Reading the interface of a nanobody designed against YdeS

The starting design is a nanobody modelled against strands and loops of YdeS, an uncharacterized fimbrial-like protein from Escherichia coli. All structures and binding outcomes here come from prediction rather than experiment.

Target, possibly one domain of the protein: ADSVIKISGRVLDYGCTVSSDSLNFTVDLQKNSARQFPTTGSTSPAVPFQITLSECSKGTTGVRVAFNGIEDAENNTLLKLDEGSNTASGLGIEILDANMRPVKLNDLHAGMQWIPLVPEQNNILPYSARLKSTQKSVNPGLVRASATFTLEFQ

Starting nanobody: AVQLQASGGGFVQPGGSLRLSCAASGFTPSIFMMGWFRQAPGKEREFVSAIYWYIGLAYYADSVKGRFTISRDNSKNTVYLQMNSLRAEDTATYYCAASLTVAVNTEKGYAYWGQGTQVTVSS

The two are predicted to dock like this:
């Protein structure tokens, strides 16, 4: 795949088990052309992904999620693309939450609201990712980036 | 208060199709998803399908995968369940529900419930 984001997970405390399929995975952002980005702030279609939480302990009622990665130099809400000779330029990768709102990168858990969950059940945290331009025109190429997520339980 | 109105049930022969609708009023931003549960006589209520309201990710019970499709229309605050290739074991009262949690397939995660609509699959 020419456009991907690699996602890795880290659990900061006890509460729920992250399902093995969610610990380290790749999201295929599919092929996108430069014509999709005619102005700064243009976006590709969002591609959904999820973090599945299993084996949540009886007392666990909430979770909050921080995404971490290298920020784009021109728009710090976007993941910077991995450097390479064939790498696209003029865009980054935006992560969206369940409400289709941009997720702030490198944020502190302490300022976040808790996402309600049900103990002893599977809980699924949906997200999506899309390309977003940072310049009025983009140069085509490979789109690759990495992010980690960290979980804190209530 | 959120109120849910399910409709579209009826009688159908095996192999037939029905489309259920669930219209929400009083919808709040704290709702994560809407879904369908069903209860056959003498059985416990079971999960059928759910969809995250804004992001559109859908989930299905194994027994209905490939036959049922859930969708939503955010402008009408309505969720739909297209039921194809219906079988006798799909006969049940179908309830729509709305969730305040990210727990997809347990009724414990759903705070608001409709009155239900009857689906009967019989020759």
């Amino acid at each position: 795949a020419d456009s991907v984001i690699k996602i890795s997970g880290r659990v900061l405390d006890y509460g729920c088990t992250v399902s093995s399929d969610s610990l380290n995975f790749t999201v295929d952002l599919q092929k996108n052309s430069a014509r999709q980005f005619p102005t700064t702030g243009s976006t590709s279609p969002a591609v959904p992904f999820q973090i599945t939480l299993s084996e949540c302990s009886k007392g666990t009622t909430g979770v909050r999620v921080a995404f971490n990665g290298i920020e784009d130099a021109e728009n710090n809400t976007l993941l910077k693309l991995d450097e390479g000779s064939n790498t696209a330029s003029g865009l980054g990768i935006e992560i969206l939450d369940a409400n289709m709102r941009p997720v702030k990168l490198n944020d502190l858990h302490a300022g976040m609201q808790w996402i309600p969950l049900v103990p002893e059940q599977n809980n699924i945290l949906p997200y999506s990712a899309r390309l977003k331009s940072t310049q009025k025109s983009v140069n085509p190429g490979l789109v690759r980036a990495s992010a980690t997520f960290t979980l804190e339980f209530q | 208060a959120v109120q849910l109105q399910a409709s579209g049930g009826g009688f159908v022969q095996p192999g037939g199709s029905l489309r259920l609708s669930c219209a929400a009023s009083g919808f709040t931003p704290s709702i994560f998803m809407m879904g369908w549960f069903r209860q056959a006589p003498g059985k416990e209520r079971e999960f059928v399908s759910a969809i995250y309201w804004y992001i559109g990710l859908a989930y299905y019970a194994d027994s209905v995968k490939g036959r049922f499709t859930i969708s939503r229309d955010n402008s009408k605050n309505t969720v739909y369940l297209q039921m194809n290739s219906l079988r006798a074991e799909d006969t049940a009262t179908y309830y729509c529900a709305a969730s305040l949690t990210v727990a997809v397939n347990t009724e414990k995660g759903y705070a608001y419930w409709g009155q239900g609509t009857q689906v009967t699959v019989s020759s």

Numbering is sequential along each chain, not an antibody scheme. In CDR3, Val102 makes backbone hydrogen bonds with target Pro116 and Ile124, while Thr101, Ala103 and Val104 cover the surface around it. CDR2 gathers Tyr52, Ile55 and Leu57 around target Pro126, and its Tyr59 hydrogen-bonds to target Gln50. CDR1 rests Phe32 on target Ile115 and Pro116. Every edit below is to the nanobody, and each variant is built on and compared with the current lead, initially this design.

1. Ile55Leu alters a side chain that lies against target Met100, Pro126, Tyr127 and Ser128. Computed binding goes down sharply. Leucine picks up target Ala98 but loses Ser128, and binder Leu57 comes off target Pro126. The two side chains are equal in size, so the site probably prefers isoleucine's branching close to the backbone.

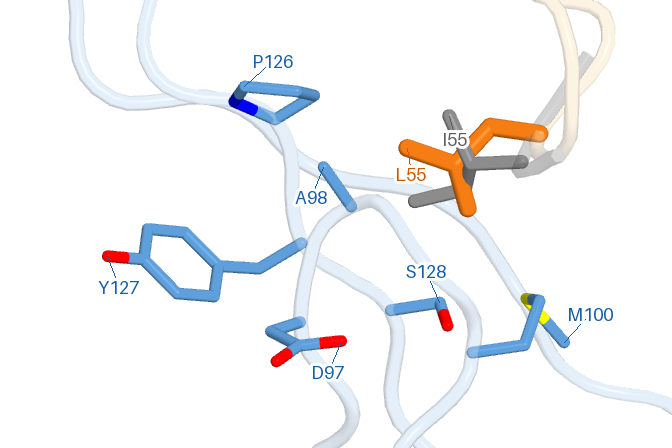
Ile55Leu, with the old side chain gray, the new one orange, and target residues including Met100, Pro126 and Ser128 blue. In every panel, a dashed line is a polar contact in that particular model; only those that persist from model to model count as bonds in the text.

2. Tyr52Phe removes the hydroxyl from a residue that touches target Pro126 and hydrogen-bonds to the Ile124 backbone, while Ala111Asp adds a charge at a CDR3 position with no regular contact. Predicted affinity decreases greatly, and the model finds no reliable pose. Neither edit can be blamed separately.

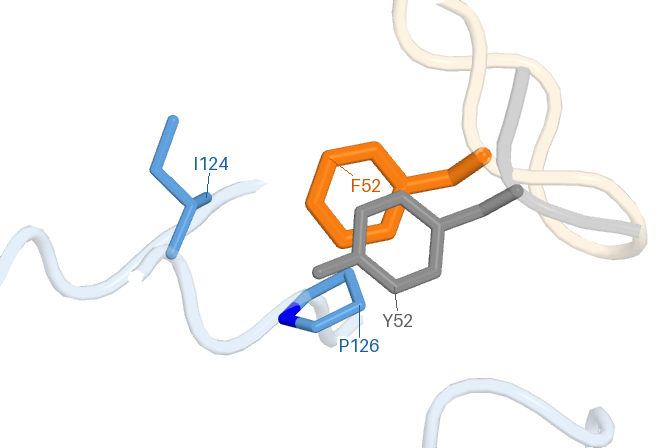
Tyr52Phe beside target Ile124 and Pro126.

3. Tyr52Phe, next to target Ile124 and Pro126, is now paired with Thr101Pro, where threonine contacts target Pro116, Leu117 and Val118. The result is a large predicted loss, with the nanobody's placement uncertain. Proline may distort the backbone that aligns binder Val102, though its effect is not isolated.

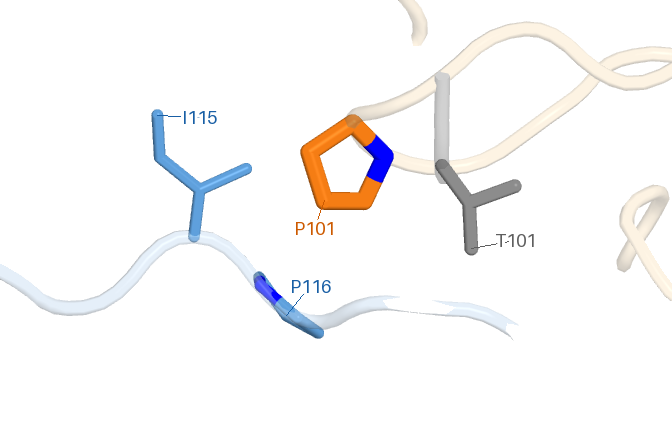
Thr101Pro near target Ile115 and Pro116, with the old binder laid onto the new pose.

4. Ile55Tyr and Thr101Phe put aromatic rings where smaller residues meet target Met100 and Pro126 to Ser128, and Pro116 to Val118, respectively. By the model, this variant is far less likely to bind. No convincing complex forms, perhaps because one or both rings are too bulky.

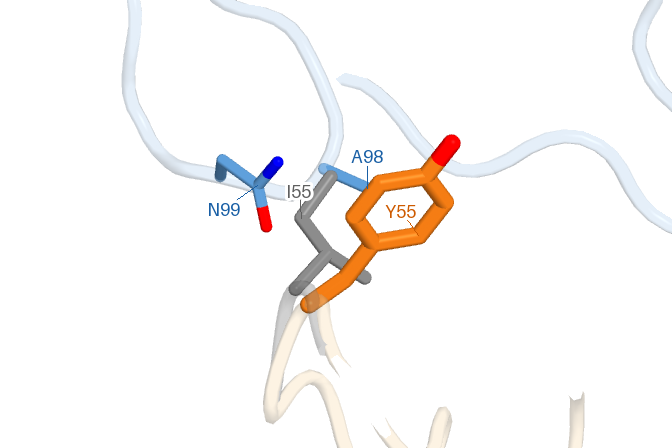
Ile55Tyr near target Ala98 and Asn99, with the old binder overlaid on the new pose.

5. Thr101Leu alone replaces the threonine lying along target Pro116 to Val118. It is predicted to destabilize the complex severely, leaving no dependable pose. Extra hydrophobicity is evidently not enough here, and threonine's compact, beta-branched shape may help keep the backbone extended.

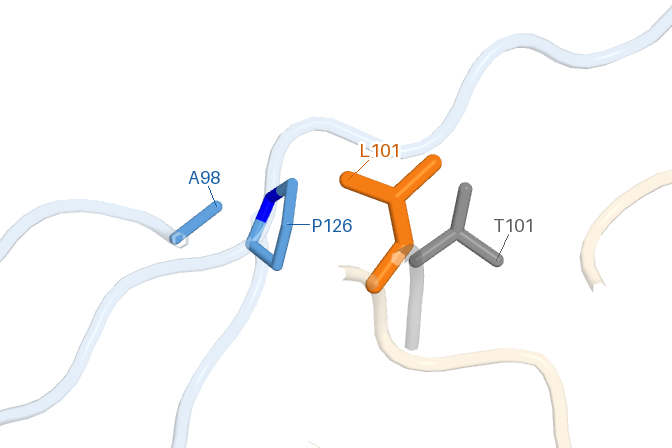
Thr101Leu with target Ala98 and Pro126, the old binder superimposed on the new pose.

6. Tyr52Phe and Ile55Phe change two contacts with target Pro126, and Thr101Gly deletes the side chain facing target Pro116 to Val118. Computed binding falls steeply, and the pose is unresolved. Crowding in CDR2 and a looser CDR3 are both plausible causes.

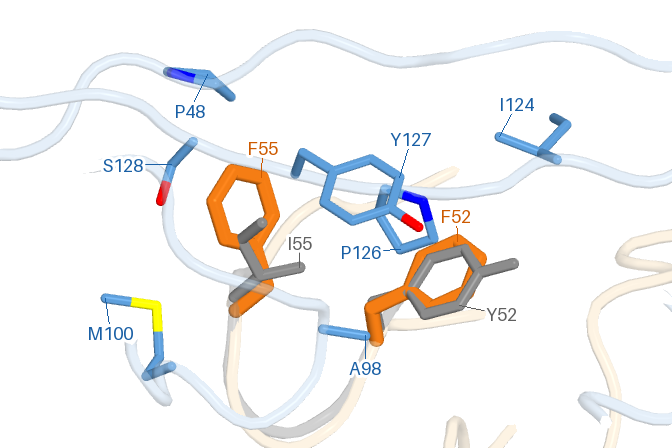
Ile55Phe and Tyr52Phe among target residues including Met100, Ile124 and Pro126.

7. Tyr54Thr, Leu57Ile and Thr106Leu replace residues that touch, in turn, target Asn99, Pro48 and Pro126, and Gln121. Predicted affinity drops a long way. With three edits and no trustworthy pose, the cause stays open.

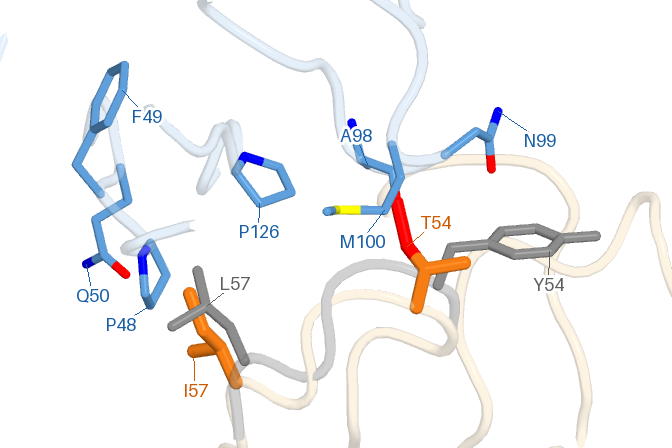
Tyr54Thr and Leu57Ile near target Pro48, Asn99 and Pro126.

8. Phe32Tyr adds a hydroxyl to the ring on target Ile115 and Pro116, Tyr52Phe removes the one bonded to target Ile124, and Tyr54Met replaces the ring on target Asn99. This is a predicted gain, and all three edits enter the current lead. Tyr32 adds target Ala98, Phe52 lies against target Ile124 and Pro126, and Met54 reaches target Met100 as well as Asn99. Broader coverage of that target loop may be the reason, and the hydrogen bond from position 52 is dispensable in this combination.

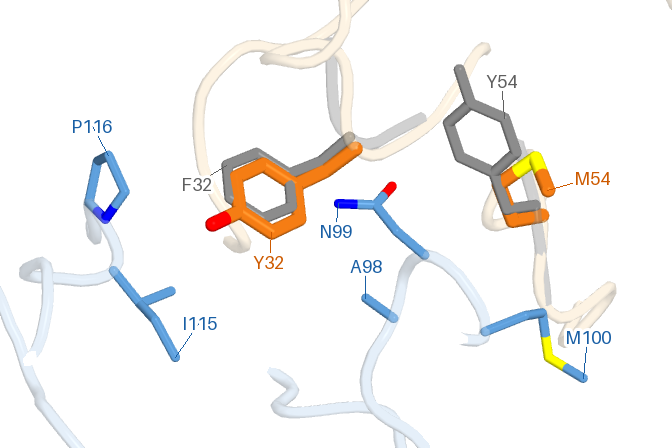
Phe32Tyr and Tyr54Met with target Ala98 to Met100, Ile115 and Pro116.

9. Pro29Asp and Gly56Asp add acids at the rim, where the CDR1 proline grazes target Asn99 and the CDR2 glycine has no lasting contact. Computed binding is essentially unchanged, so neither edit is kept. Asp29 has no steady partner and Asp56 only brushes target Pro48, suggesting that both mostly face solvent.

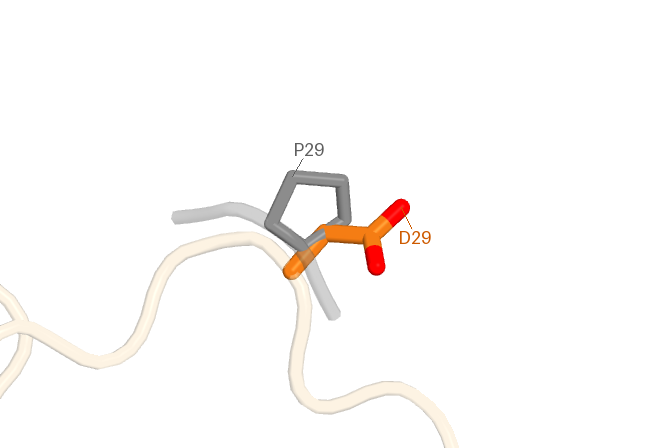
Pro29Asp, with no target residue close enough to draw.

10. Pro29Ser changes that same light contact, Met54Asn replaces the side chain on target Asn99 and Met100, and Ala103Val enlarges a residue that touches target Val118 and bonds through its backbone to Asn123. The predicted loss is large, and the model cannot place the nanobody with confidence. Reduced packing at 54 or crowding at 103 could be responsible.

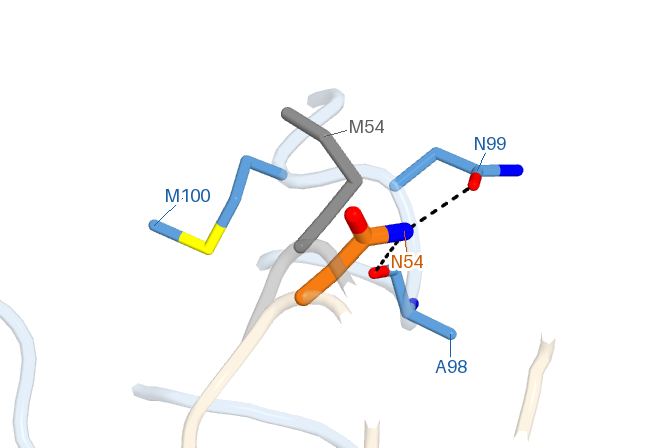
Met54Asn beside target Ala98, Asn99 and Met100.

11. Tyr32Phe takes the hydroxyl off the ring touching target Ala98, Ile115 and Pro116, and Leu57Ile reshapes the contact with target Pro48. Predicted affinity decreases. Phe32 loses target Ala98, although Ile57 adds target Pro126 and binder Ile55 gains a backbone hydrogen bond to target Ala98. These mixed changes do not clearly explain the decline.

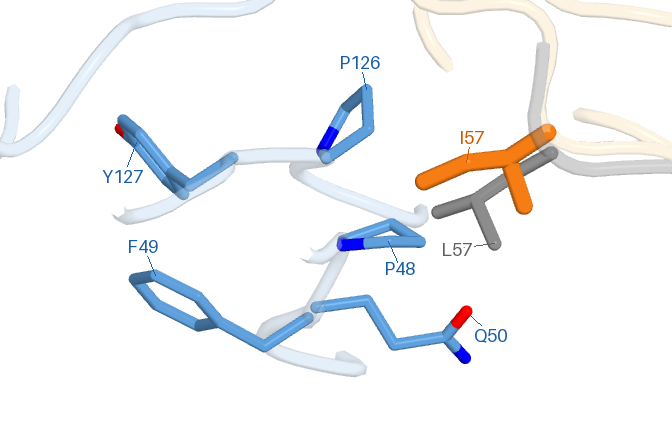
Leu57Ile near target Pro48, Gln50 and Pro126.

12. Val102Met lengthens the side chain nestled among target Ile115, Leu117 and Asn123 to Leu125, and Lys108Ile changes a CDR3 contact with target Val118. Computed binding goes down. Met102 keeps the backbone bonds and reaches target Pro126, and Ile108 stays on Val118, but binder Tyr32 loses target Ile115. Methionine may fit less neatly than valine, though either edit could be the cause.

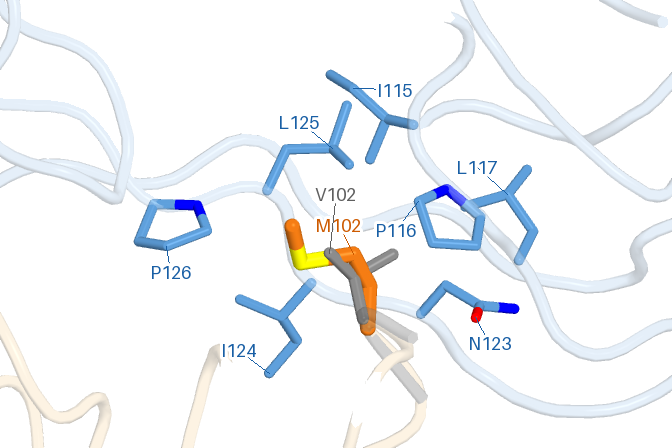
Val102Met between target Ile115 to Leu117 and Asn123 to Pro126.

13. Leu57Gly removes the side chain resting on target Pro48. The model makes this variant less likely to bind. Gly57 has no stable contact, and a new backbone bond from binder Ile55 to target Ala98 does not compensate. Leucine's nonpolar cover over the proline probably matters.

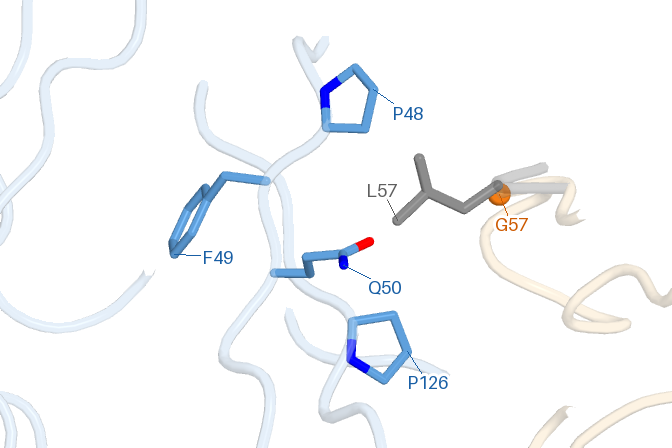
Leu57Gly with target Pro48 to Gln50 and Pro126.

14. Leu57Val shortens the residue on target Pro48, while Thr106Lys puts a charge where threonine meets target Gln121. Together they are predicted to destabilize the complex greatly. Both keep their partners, but binder Tyr32 loses target Ala98 and binder Val102 stops packing against target Ile124. That hints at a shift in how the whole nanobody sits.

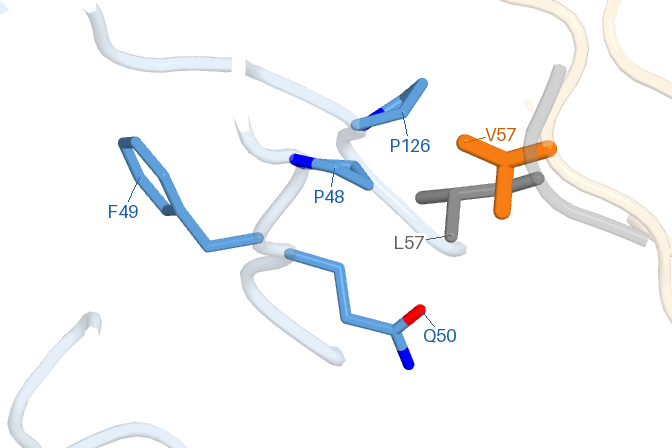
Leu57Val near target Pro48 to Gln50 and Pro126.

15. Thr106Leu and Lys108Tyr make the residues on target Gln121 and Val118 more hydrophobic. A predicted loss follows. Leu106 moves to target Ile124, Tyr108 takes Gln121, and binder Val104 gains a backbone bond to Ile124. However, Tyr32 leaves target Ile115 and Pro116, and Met54 leaves target Asn99, so CDR3 seems to tighten at the other loops' expense.

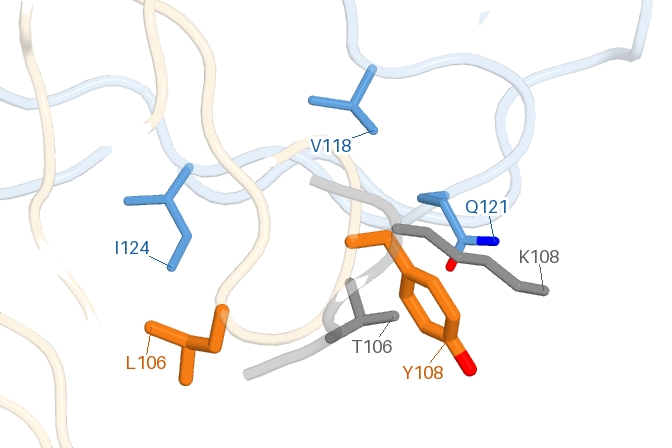
Thr106Leu and Lys108Tyr with target Val118, Gln121 and Ile124, the old binder laid onto the new pose.

16. Phe52Met replaces the ring on target Ile124 and Pro126, Ile55Asn makes the contact with target Met100 and Pro126 to Ser128 polar, and Leu100Met changes a CDR3 residue skimming target Pro116. Predicted affinity decreases sharply. Met52 retains only Pro126, Asn55 makes just glancing contacts, and binder Met100 still skims Pro116. Weaker nonpolar packing by CDR2 is the likely reason.

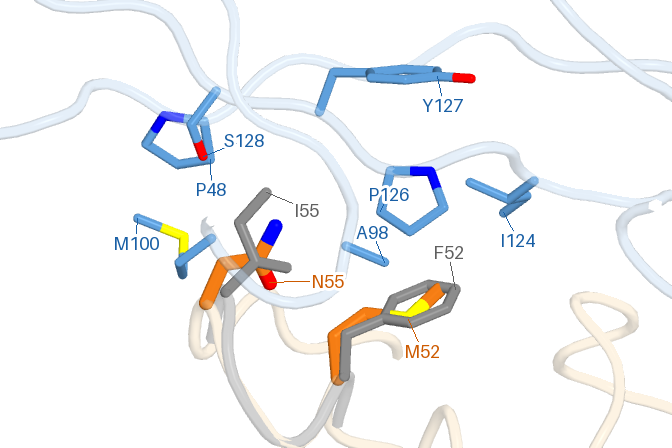
Ile55Asn and Phe52Met among target residues including Met100, Ile124 and Pro126.

17. Met33Leu in CDR1 and Ala111Asp in CDR3 change residues with no consistent target contact. Computed binding goes up slightly, and both join the current lead. Neither new residue engages the target, though binder Tyr59 regains target Ile124 and binder Ala103 loses its bond to target Asn123, so any benefit looks indirect. Phe52 and Asp111, which fare badly together in variant 2, now coexist, suggesting that their surroundings matter.

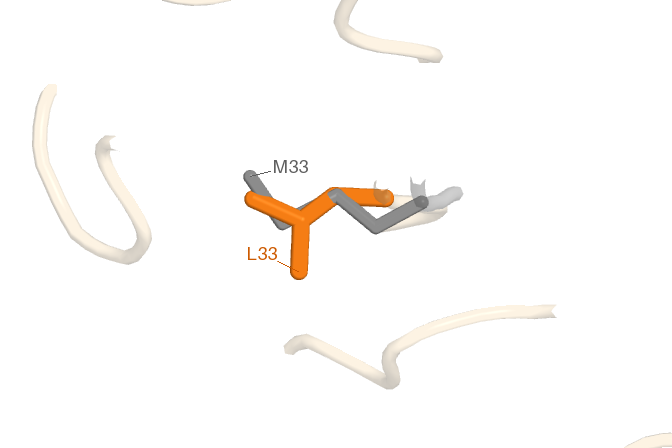
Met33Leu, with no target residue near enough to show.

18. Tyr32Phe, this time alone, trims the residue on target Ala98, Ile115 and Pro116. Predicted affinity holds about level, and the current lead keeps tyrosine. Phe32 retains all three contacts, so the ring probably matters more than the hydroxyl. This points toward Leu57Ile as the cost in variant 11, although the background differs.

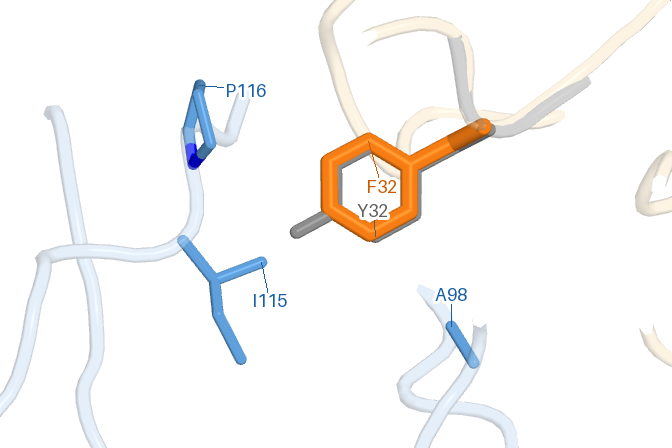
Tyr32Phe against target Ala98, Ile115 and Pro116.

19. Gly56Asp alone gives a side chain to a CDR2 position lacking a steady partner. There is a slight predicted gain, and the edit is kept. Asp56 merely grazes target Pro48, while binder Ile55 trades target Met100 and Ser128 for Ala98. Replacing glycine may adjust the loop, but the contacts offer no firm explanation.

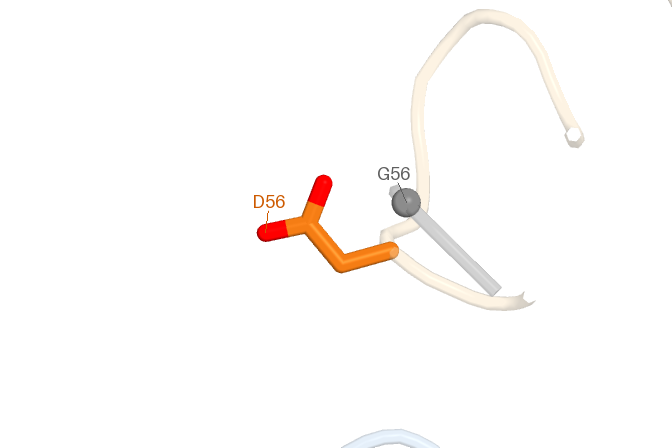
Gly56Asp, with no target residue close enough to be drawn.

Variant 19 is the best design overall, carrying Phe32Tyr, Met33Leu, Tyr52Phe, Tyr54Met, Gly56Asp and Ala111Asp. Its computed binding is far better than the starting design's, and its interface is predicted with confidence.

Final nanobody: AVQLQASGGGFVQPGGSLRLSCAASGFTPSIYLMGWFRQAPGKEREFVSAIFWMIDLAYYADSVKGRFTISRDNSKNTVYLQMNSLRAEDTATYYCAASLTVAVNTEKGYDYWGQGTQVTVSS

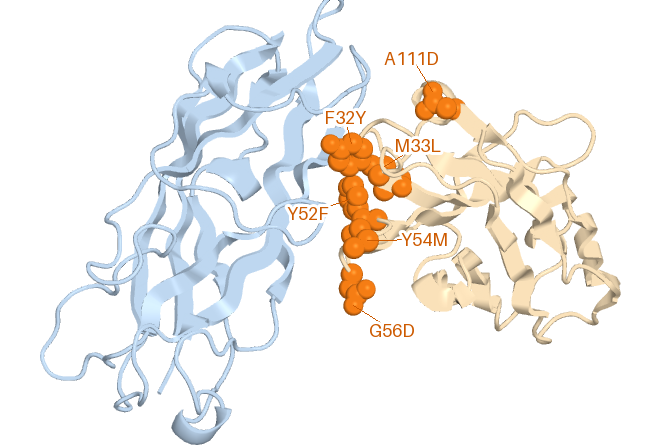
The final complex, with the target pale blue, the binder pale orange and side chains that differ from the start as orange spheres.

The predictions favor a mostly nonpolar interface built around backbone pairing between binder Val102 and target Pro116 and Ile124. Compact residues suit this stretch of CDR3: threonine at 101, valine at 102 and alanine at 103. In CDR2, they favor an aromatic ring at 52, isoleucine at 55 and leucine at 57, together covering target Ile124, Pro126 and Pro48, with binder Tyr59 bonded to target Gln50. Either tyrosine or phenylalanine serves at 32, and methionine at 54 fits beside target Asn99, though its own contribution is not isolated.

The clearest things to avoid are leucine at 55 or 101 and glycine at 57, each a predicted loss on its own. Aromatic or polar residues at 55, larger ones at 102 or 103, and replacements at 106 or 108 also fare poorly, but appear only alongside other edits. The model responds to exact shape more than to added hydrophobicity, and it favors keeping all three loops seated together.